Researcher: The target is a DUF4326 domain-containing protein: MPQRIQRRRTKGWRMPEGAVYVGRPTKWGNPFVVGEAYDLRQGDGHMLMEVQSRMDAAACFDWAIHGEYESGEIDGYPVERIRSELAGRDLVCWCPLDQPCHADLLLELANVGDG

The starting antibody Fv is: VH: QVQLVQSGAEVKKPGASVKVSCKAFGYNFTFSFVHWVRQAPGQGLEWVGWIFPNNTFPRYAQKFQGRVTMTRDTSISTAYMELSRLRSDDTAVYYCARRRLGTHGKLDSWGQGTMVTVSS VL: DIQMTQSPSSVSASVGDRVTIACQASQYIYDYLNWYQQRPGKAPQLLIYAANRLQSGVPSRFSGSGSGTDFTLTINSLQPEDFATYYCQQRYRGPWTFGGGTKLEIK

In silico complex, binder last:
């Protein structure tokens, strides 16, 4: 089963073959940055979301990719593209494995069982 | 062991407010969403809303917008749902439920439910 | 909002029977569908997620199938403890919505 792998700075660490790095600045990176604020729009209203933690960033990514608000950061992230490019592949990110990461959502979306 | 324990049953008159609590055990409260789902007697499940993991930024179903407020106090691992301007058709069991990221959106743990009865 | 329509609203069956419950989404939701079981007087419990994946601890007589807009929950060899109400729920787009439920009654 595809897994999330933590990228390391240790000598000798190498990207596993077939794995995809999904951190910034790649197109798979989470556009929601800890310490930044985003204007989230829904219909005629909006709210200012201050991203204060890694969990906030991951939750915003989850929220955006499921179309819960109108935003330019991740508009129209097609499930088809996630599946075609990421299905069956381990995903690499800097996030510790015991911490929330947008890569967990990418794994979920890419590998949903279409038997 | 993961557990969600809700406050006890409430009886209210029309026009009043009710606040239901949901205390979490056995997991990192700040790494999960809390959803609220209600069920009127003899009826199906109805999603009320959810609250963000680390802050008080909730999302509500449109029919409850303006009458419901969801909050959380992370220092005591407790989520709250307050429903105002109660009417008799708000009579229901109110459940809280946990959702974790990256687990296919499943509501994998539910509280025992809190009966709210609105009678004149 | 994505509307979820379940059918039938109730079904009567005998122990040992095979029962099939349908759920239809008003929009394409891929396989982002979960099934819950609710026994009388109890909170709902997760049964199946991602349309066809069995939650840990759920008996193998339960299975799910479908994708897109049409989904099915099947119970093979019905047992007395399966007397409950079953709900589908979409998680593709907010707000997250439930089907109206199917009550399974044992003859």
């Amino acid at each position: 089963m595809p897994q999330r792998i933590q990228r390391r700075r240790t000598k000798g660490w190498r990207m596993p073959e077939g794995a995809v790095y999904v951190g910034r600045p790649t197109k798979w990176g989470n556009p929601f940055v800890v310490g930044e604020a985003y204007d989230l729009r829904q219909g005629d209203g909006h709210m200012l979301m201050e991203v204060q933690s890694r969990m906030d960033a991951a939750a915003c990514f989850d929220w955006a990719i499921h179309g819960e608000y109108e935003s330019g950061e991740i508009d129209g992230y097609p499930v088809e593209r996630i599946r075609s490019e990421l299905a069956g592949r381990d995903l690499v990110c800097w996030c510790p494995l015991d911490q929330p990461c947008h890569a967990d959502l990418l794994l979920e979306l890419a590998n949903v069982g279409d038997g | 062991q993961v557990q969600l324990v809700q406050s006890g049953a409430e009886v209210k008159k029309p026009g009043a407010s009710v606040k239901v609590s949901c205390k979490a055990f056995g997991y990192n409260f700040t790494f999960s969403f809390v959803h609220w789902v209600r069920q009127a007697p003899g009826q199906g499940l109805e999603w009320v809303g959810w609250i963000f993991p680390n802050n008080t930024f909730p999302r509500y179903a449109q029919k409850f917008q303006g009458r419901v407020t969801m909050t959380r106090d992370t220092s005591i691992s407790t989520a709250y749902m307050e429903l105002s301007r109660l009417r008799s058709d708000d009579t229901a069991v109110y459940y809280c439920a946990r959702r974790r990221l990256g687990t296919h959106g499943k509501l994998d743990s539910w509280g025992q439910g809190t009966m709210v009865t609105v009678s004149s | 909002d994505i509307q979820m329509t379940q059918s039938p609203s109730s079904v009567s069956a005998s122990v040992g029977d095979r029962v099939t419950i349908a759920c239809q989404a008003s929009q394409y939701i891929y396989d982002y569908l979960n099934w819950y079981q609710q026994r009388p007087g109890k909170a709902p419990q997760l049964l199946i997620y991602a349309a066809n994946r069995l939650q840990s601890g759920v008996p193998s007589r339960f299975s799910g199938s479908g994708s897109g807009t049409d989904f099915t929950l099947t119970i093979n060899s019905l047992q007395p403890e399966d007397f409950a109400t079953y709900y589908c729920q979409q998680r593709y787009r907010g707000p997250w919505t439930f089907g109206g439920g199917t009550k399974l009654e044992i003859k």

What is the site like?

Modeller: It is mostly helical. Hydrophobic target residues such as M55, A59, W63 and L105 lie among acidic ones, including D56, D62, E68 and E80. All structures and binding outcomes here are computed, not measured. Binder residues are marked heavy or light and numbered sequentially along each chain.

Researcher: What does light Y32E/N52T/R93K do?

Modeller: It is predicted to bind far better and becomes the best design so far. The start has no reliable placement, whereas this candidate settles onto the target. Light E32 in CDR-L1 grazes target L109, light K93 in CDR-L3 brushes target H66 and G67, and light T52 makes no lasting contact. Such faint contacts don't explain the gain.

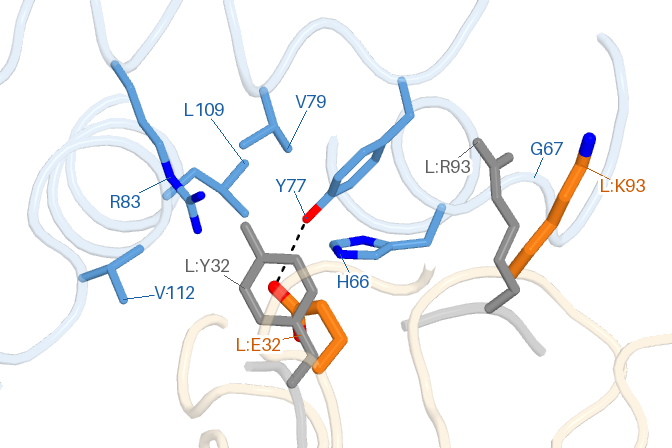
Light Y32E/R93K near target H66, G67 and L109, with old side chains gray, new ones orange and target residues blue. In every panel, a dashed line is a polar contact in that particular model; the discussion ignores those that don't recur across predictions.

Researcher: And heavy S32Y/F52R with light W96Y?

Modeller: That is far inferior by the score, with no dependable pose. Heavy F52 in CDR-H2 normally rests against target M55, D56, A59 and W63, a largely nonpolar patch that may suit arginine poorly. But the swaps also replace light W96, which hydrogen-bonds to target E68, and enlarge heavy S32 beside target M55.

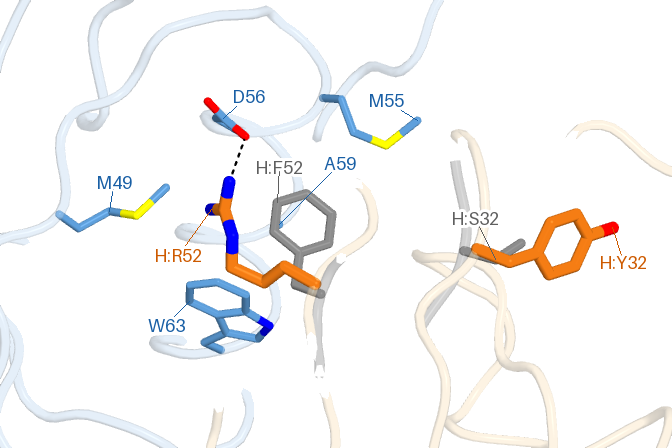
Heavy S32Y/F52R with target M55, D56, A59 and W63.

Researcher: How about heavy N55F/L101N with light K93Q?

Modeller: Predicted binding is much worse, and the placement becomes uncertain. Phenylalanine cannot supply heavy N55's hydrogen bond to target D56, and asparagine probably substitutes badly for heavy L101 in CDR-H3, which lies against target M55, A58 and D62. Light K93 has little contact to lose.

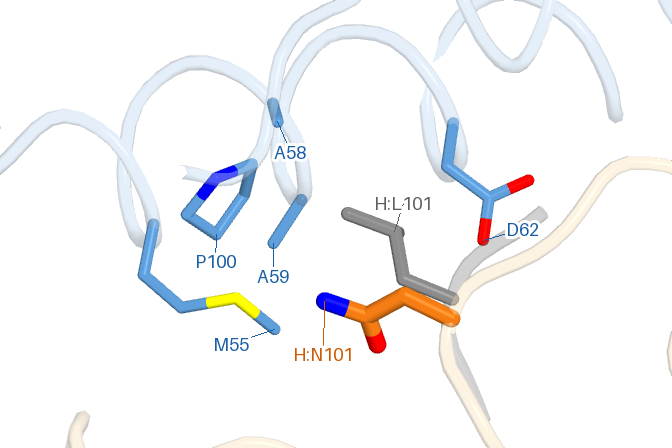
Heavy L101N laid onto the earlier design's pose, near target M55, A58 and D62.

Researcher: What comes of heavy T30L with light E32Y/T52S?

Modeller: It is computed to be highly unfavorable, leaving no clear pose. None of the replaced residues does more than graze the target. The return of tyrosine at light 32 suggests that glutamate matters there, though the accompanying swaps prevent a firm conclusion.

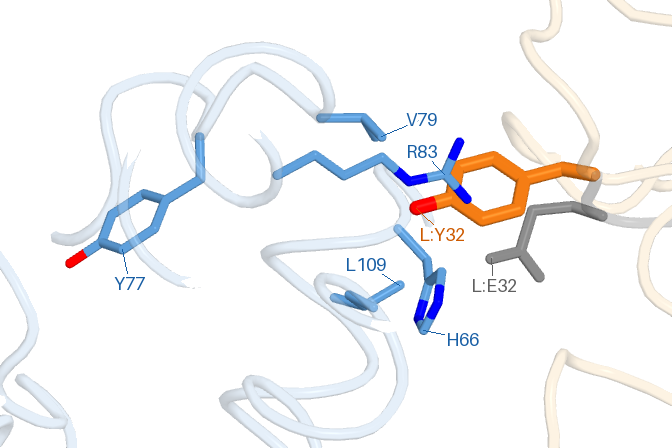
Light E32Y among target H66, V79, R83 and L109.

Researcher: What about heavy R99Q with light R53L/Y92D?

Modeller: This candidate is predicted to bind far worse and cannot be placed reliably. Glutamine lacks the charge for heavy R99's salt bridge to target D62, and leucine cannot copy light R53's hydrogen bond from CDR-L2 to the target N111 backbone. Light Y92 only skims target H66. Each swap makes the binder more negative, plausibly a drawback at an acidic site.

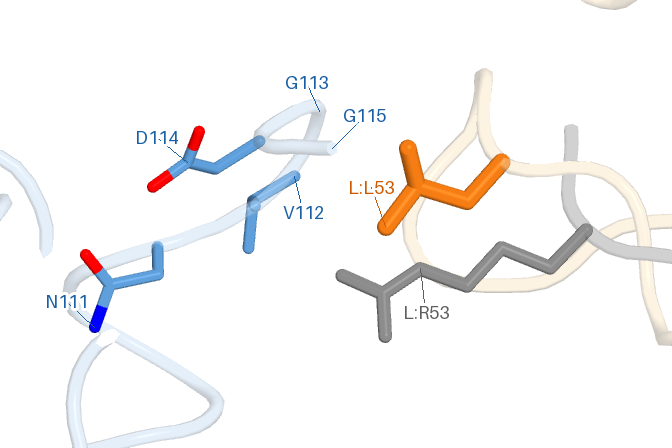
Light R53L beside target N111 through G115.

Researcher: And heavy N55W/R99H with light W96R?

Modeller: By the score it is greatly inferior, and no convincing pose emerges. Heavy N55, heavy R99 and light W96 bond to target D56, D62 and E68, respectively. Disturbing these pairings together probably costs more than a new arginine can repay.

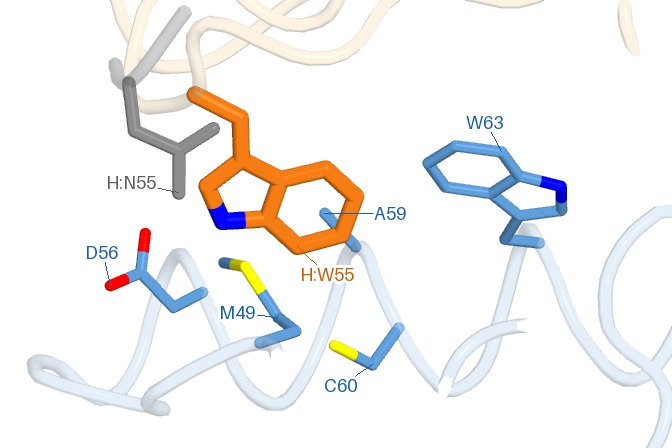
Heavy N55W near target M49, D56 and W63.

Researcher: How does heavy F33N/N54S/L101G fare?

Modeller: It is computed to be strongly unfavorable, with the pose unresolved. Heavy F33 in CDR-H1 ordinarily leans on target W63, and heavy N54 hydrogen-bonds to target S53 and D56. Removing both that ring and the heavy L101 side chain likely strips hydrophobic cover from the target helix.

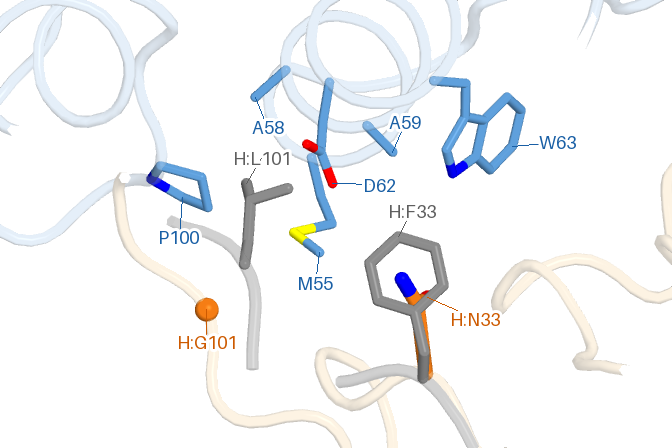
Heavy F33N/L101G laid onto the earlier design's pose, near target M55, D62 and W63.

Researcher: What happens with heavy T30N and light Y30R/R91S?

Modeller: Modelled binding is far worse, without a settled pose. The candidate gives up light Y30, which touches target V79 and hydrogen-bonds to E80, and light R91, which forms a salt bridge with target D62 and a hydrogen bond with H66. Those losses seem weightier than heavy T30's glancing contact with target M55.

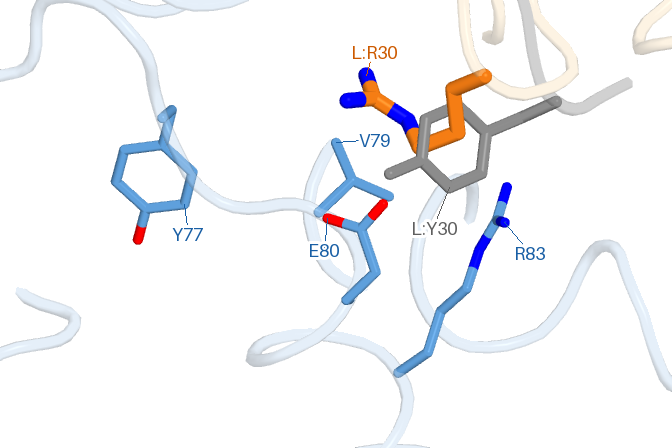
Light Y30R with target Y77, V79, E80 and R83.

Researcher: And heavy R59K with light Y30R/R91Q?

Modeller: It is inferior by the score, though it holds a pose. Heavy K59 keeps the salt bridge to target E68 but loses arginine's hydrogen bond to that backbone. Light R30 still meets target V79 but no longer E80, despite the opposite charge. Light Q91 loses the bridge to target D62 and merely brushes H66. These missing polar links may explain the decline.

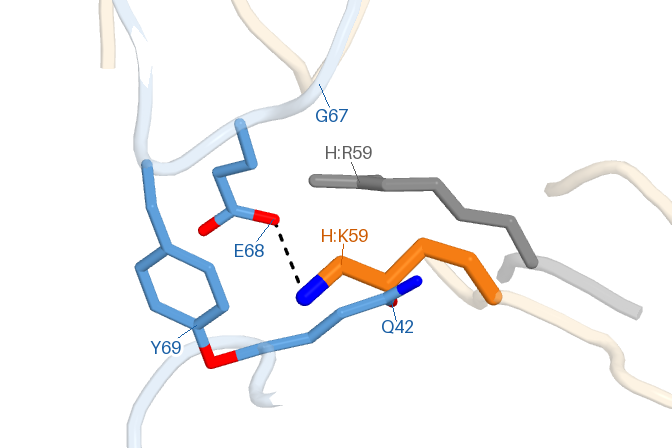
Heavy R59K near target Q42 and E68.

Researcher: What does heavy F31R/R99K/G102L give?

Modeller: It is superior by the score and becomes the best design so far. Where glycine hardly reaches target L105 and E108, heavy L102 nestles among target A58, P100, D104 and L105, and its backbone hydrogen-bonds to D62. Heavy K99 preserves the bridge to target D62, while heavy 31 trades target P100 for M55. Leucine filling space is an appealing explanation, but the pose shifts and no swap is tested alone.

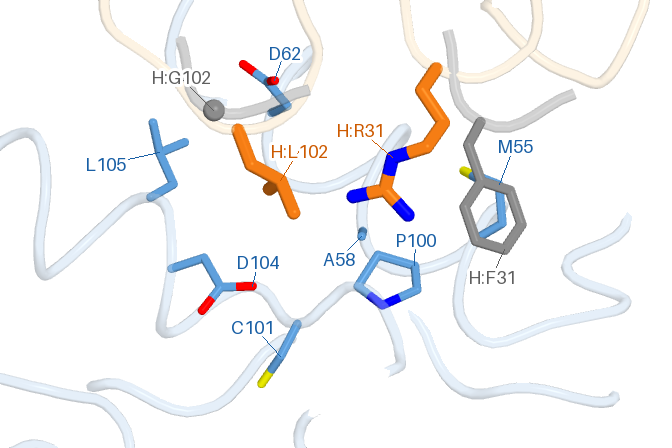
Heavy F31R/G102L with target M55, A58, P100 and L105.

Researcher: From there, what about heavy W50E/N55K/H104K?

Modeller: It is predicted to bind much worse. Before the swaps, heavy W50 lies against target W63, heavy N55 hydrogen-bonds to target D56, and heavy H104 bonds to the target E108 backbone. Afterwards the pose moves and none of the replacements holds a contact. Adding lysines evidently doesn't guarantee pairing with the target's acids.

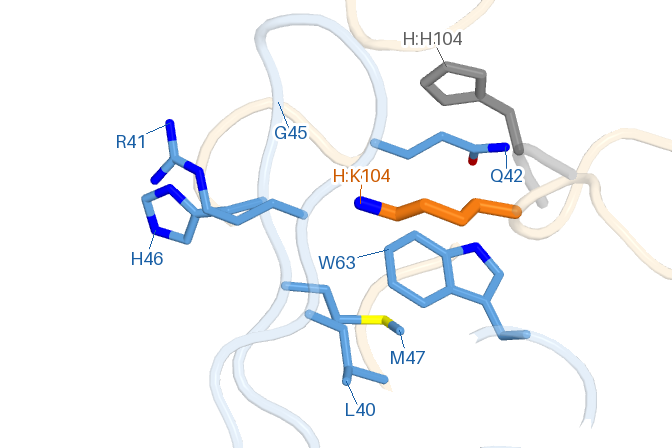
Heavy H104K, with the old binder laid onto the new pose, near target R41, Q42, M47 and W63.

Researcher: And heavy N54D/P58T with light Y30S?

Modeller: This is computed to be favorable, so it is carried forward. Light S30 hydrogen-bonds to target E80, replacing tyrosine's packing against P78 and E80. Heavy 58 still only grazes target M47. Heavy D54 stays against target M55 but sits near the like-charged D56, a possible cost. The serine bond, or new packing of heavy N55 and F57 against target D56, may compensate, although heavy F52 also exchanges target C60 and W63 for M55.

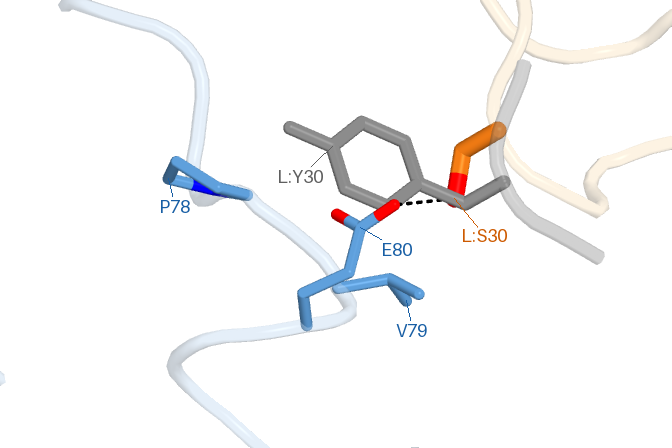
Light Y30S beside target P78, V79 and E80.

Researcher: How does heavy R31N/L101D with light R53H compare?

Modeller: It is far inferior by the score and has no trustworthy pose. Heavy L101 contacts target A59 and D62, so aspartate there would probably face repulsion. The swaps also remove heavy R31, which rests on target M55, and light R53, which now hydrogen-bonds to the target V112 backbone. Shorter replacements may not reach.

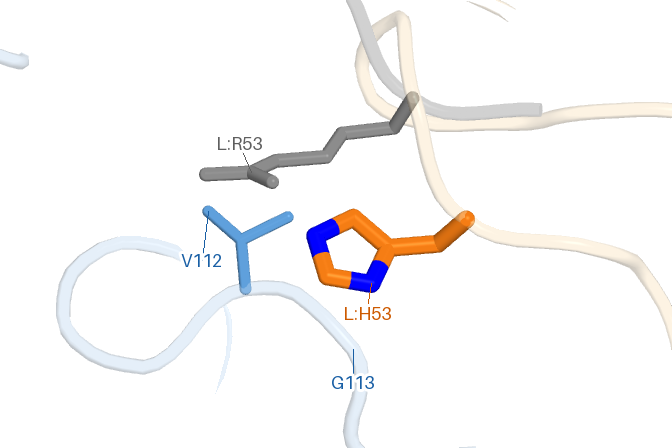
Light R53H with target V112 and G113.

Researcher: What about heavy N55V/K99G with light Y92I?

Modeller: The combination is computed to be very unfavorable, and its placement is unclear. Valine cannot make heavy N55's hydrogen bond to target D56, nor glycine heavy K99's bridge to target D62. These seem likelier causes than the swap at light Y92, which only skirts target H66 through E68.

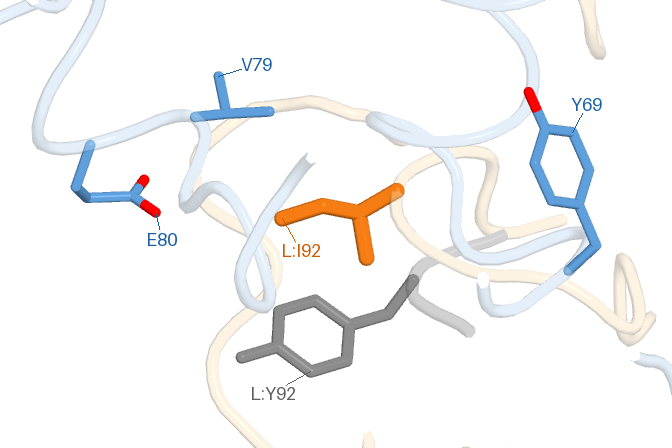
Light Y92I with target Y69, V79 and E80.

Researcher: And heavy L102G with light D31W/P95K?

Modeller: Binding is predicted to be far worse, with no firm pose. Glycine gives up heavy L102's packing around target A58, P100 and L105, and tryptophan cannot keep light D31's salt bridge to target R83. Light P95 scarcely meets target E70. An earlier design holds a pose with heavy G102, so that reversal may not be the whole cause.

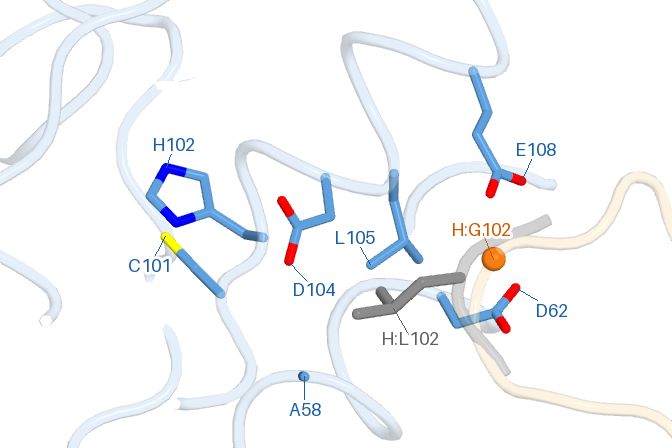
Heavy L102G among target A58, D62, D104 and L105.

Researcher: Which design is best overall?

Modeller: The one combining heavy F31R/N54D/P58T/R99K/G102L with light Y30S/Y32E/N52T/R93K. It is predicted to bind far better than the start, with a confidently modelled interface: VH: QVQLVQSGAEVKKPGASVKVSCKAFGYNFTRSFVHWVRQAPGQGLEWVGWIFPDNTFTRYAQKFQGRVTMTRDTSISTAYMELSRLRSDDTAVYYCARKRLLTHGKLDSWGQGTMVTVSS VL: DIQMTQSPSSVSASVGDRVTIACQASQYISDELNWYQQRPGKAPQLLIYAATRLQSGVPSRFSGSGSGTDFTLTINSLQPEDFATYYCQQRYKGPWTFGGGTKLEIK

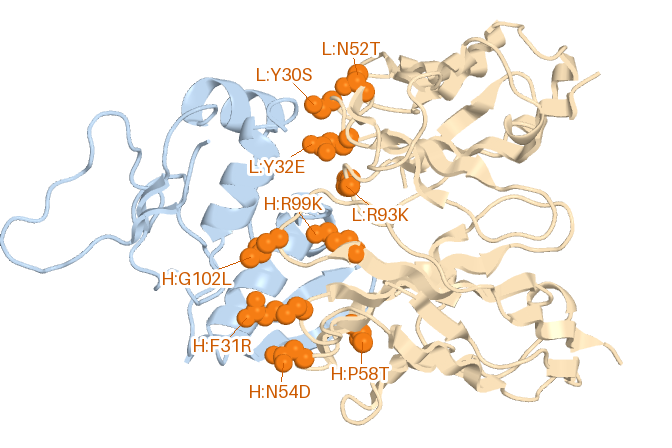
The final complex, with the target pale blue, the binder pale orange and side chains that differ from the start as orange spheres.

Researcher: What does this target want from a binder?

Modeller: The swaps come in groups, so individual preferences are inferences. The predictions favor hydrophobic cover over the target helix from M55 to W63, supplied by aromatics at heavy 33, 50, 52 and 57 and leucines at heavy 101 and 102. They also favor well-placed partners for the target's acids: lysine or arginine at heavy 99 for D62, asparagine at heavy 55 for D56, arginine at heavy 59 for E68 or E70, and a hydroxyl at light 30 for E80.

Around that core, light D31 pairs with target R83, light R91 bonds to target H66, and heavy H104 and light R53 hold the target backbone. Glutamate appears preferable to tyrosine at light 32. The predictions argue against shrinking or charging the hydrophobic core, removing the positive charge facing target D62, or trading an established hydrogen bond for mere bulk or charge.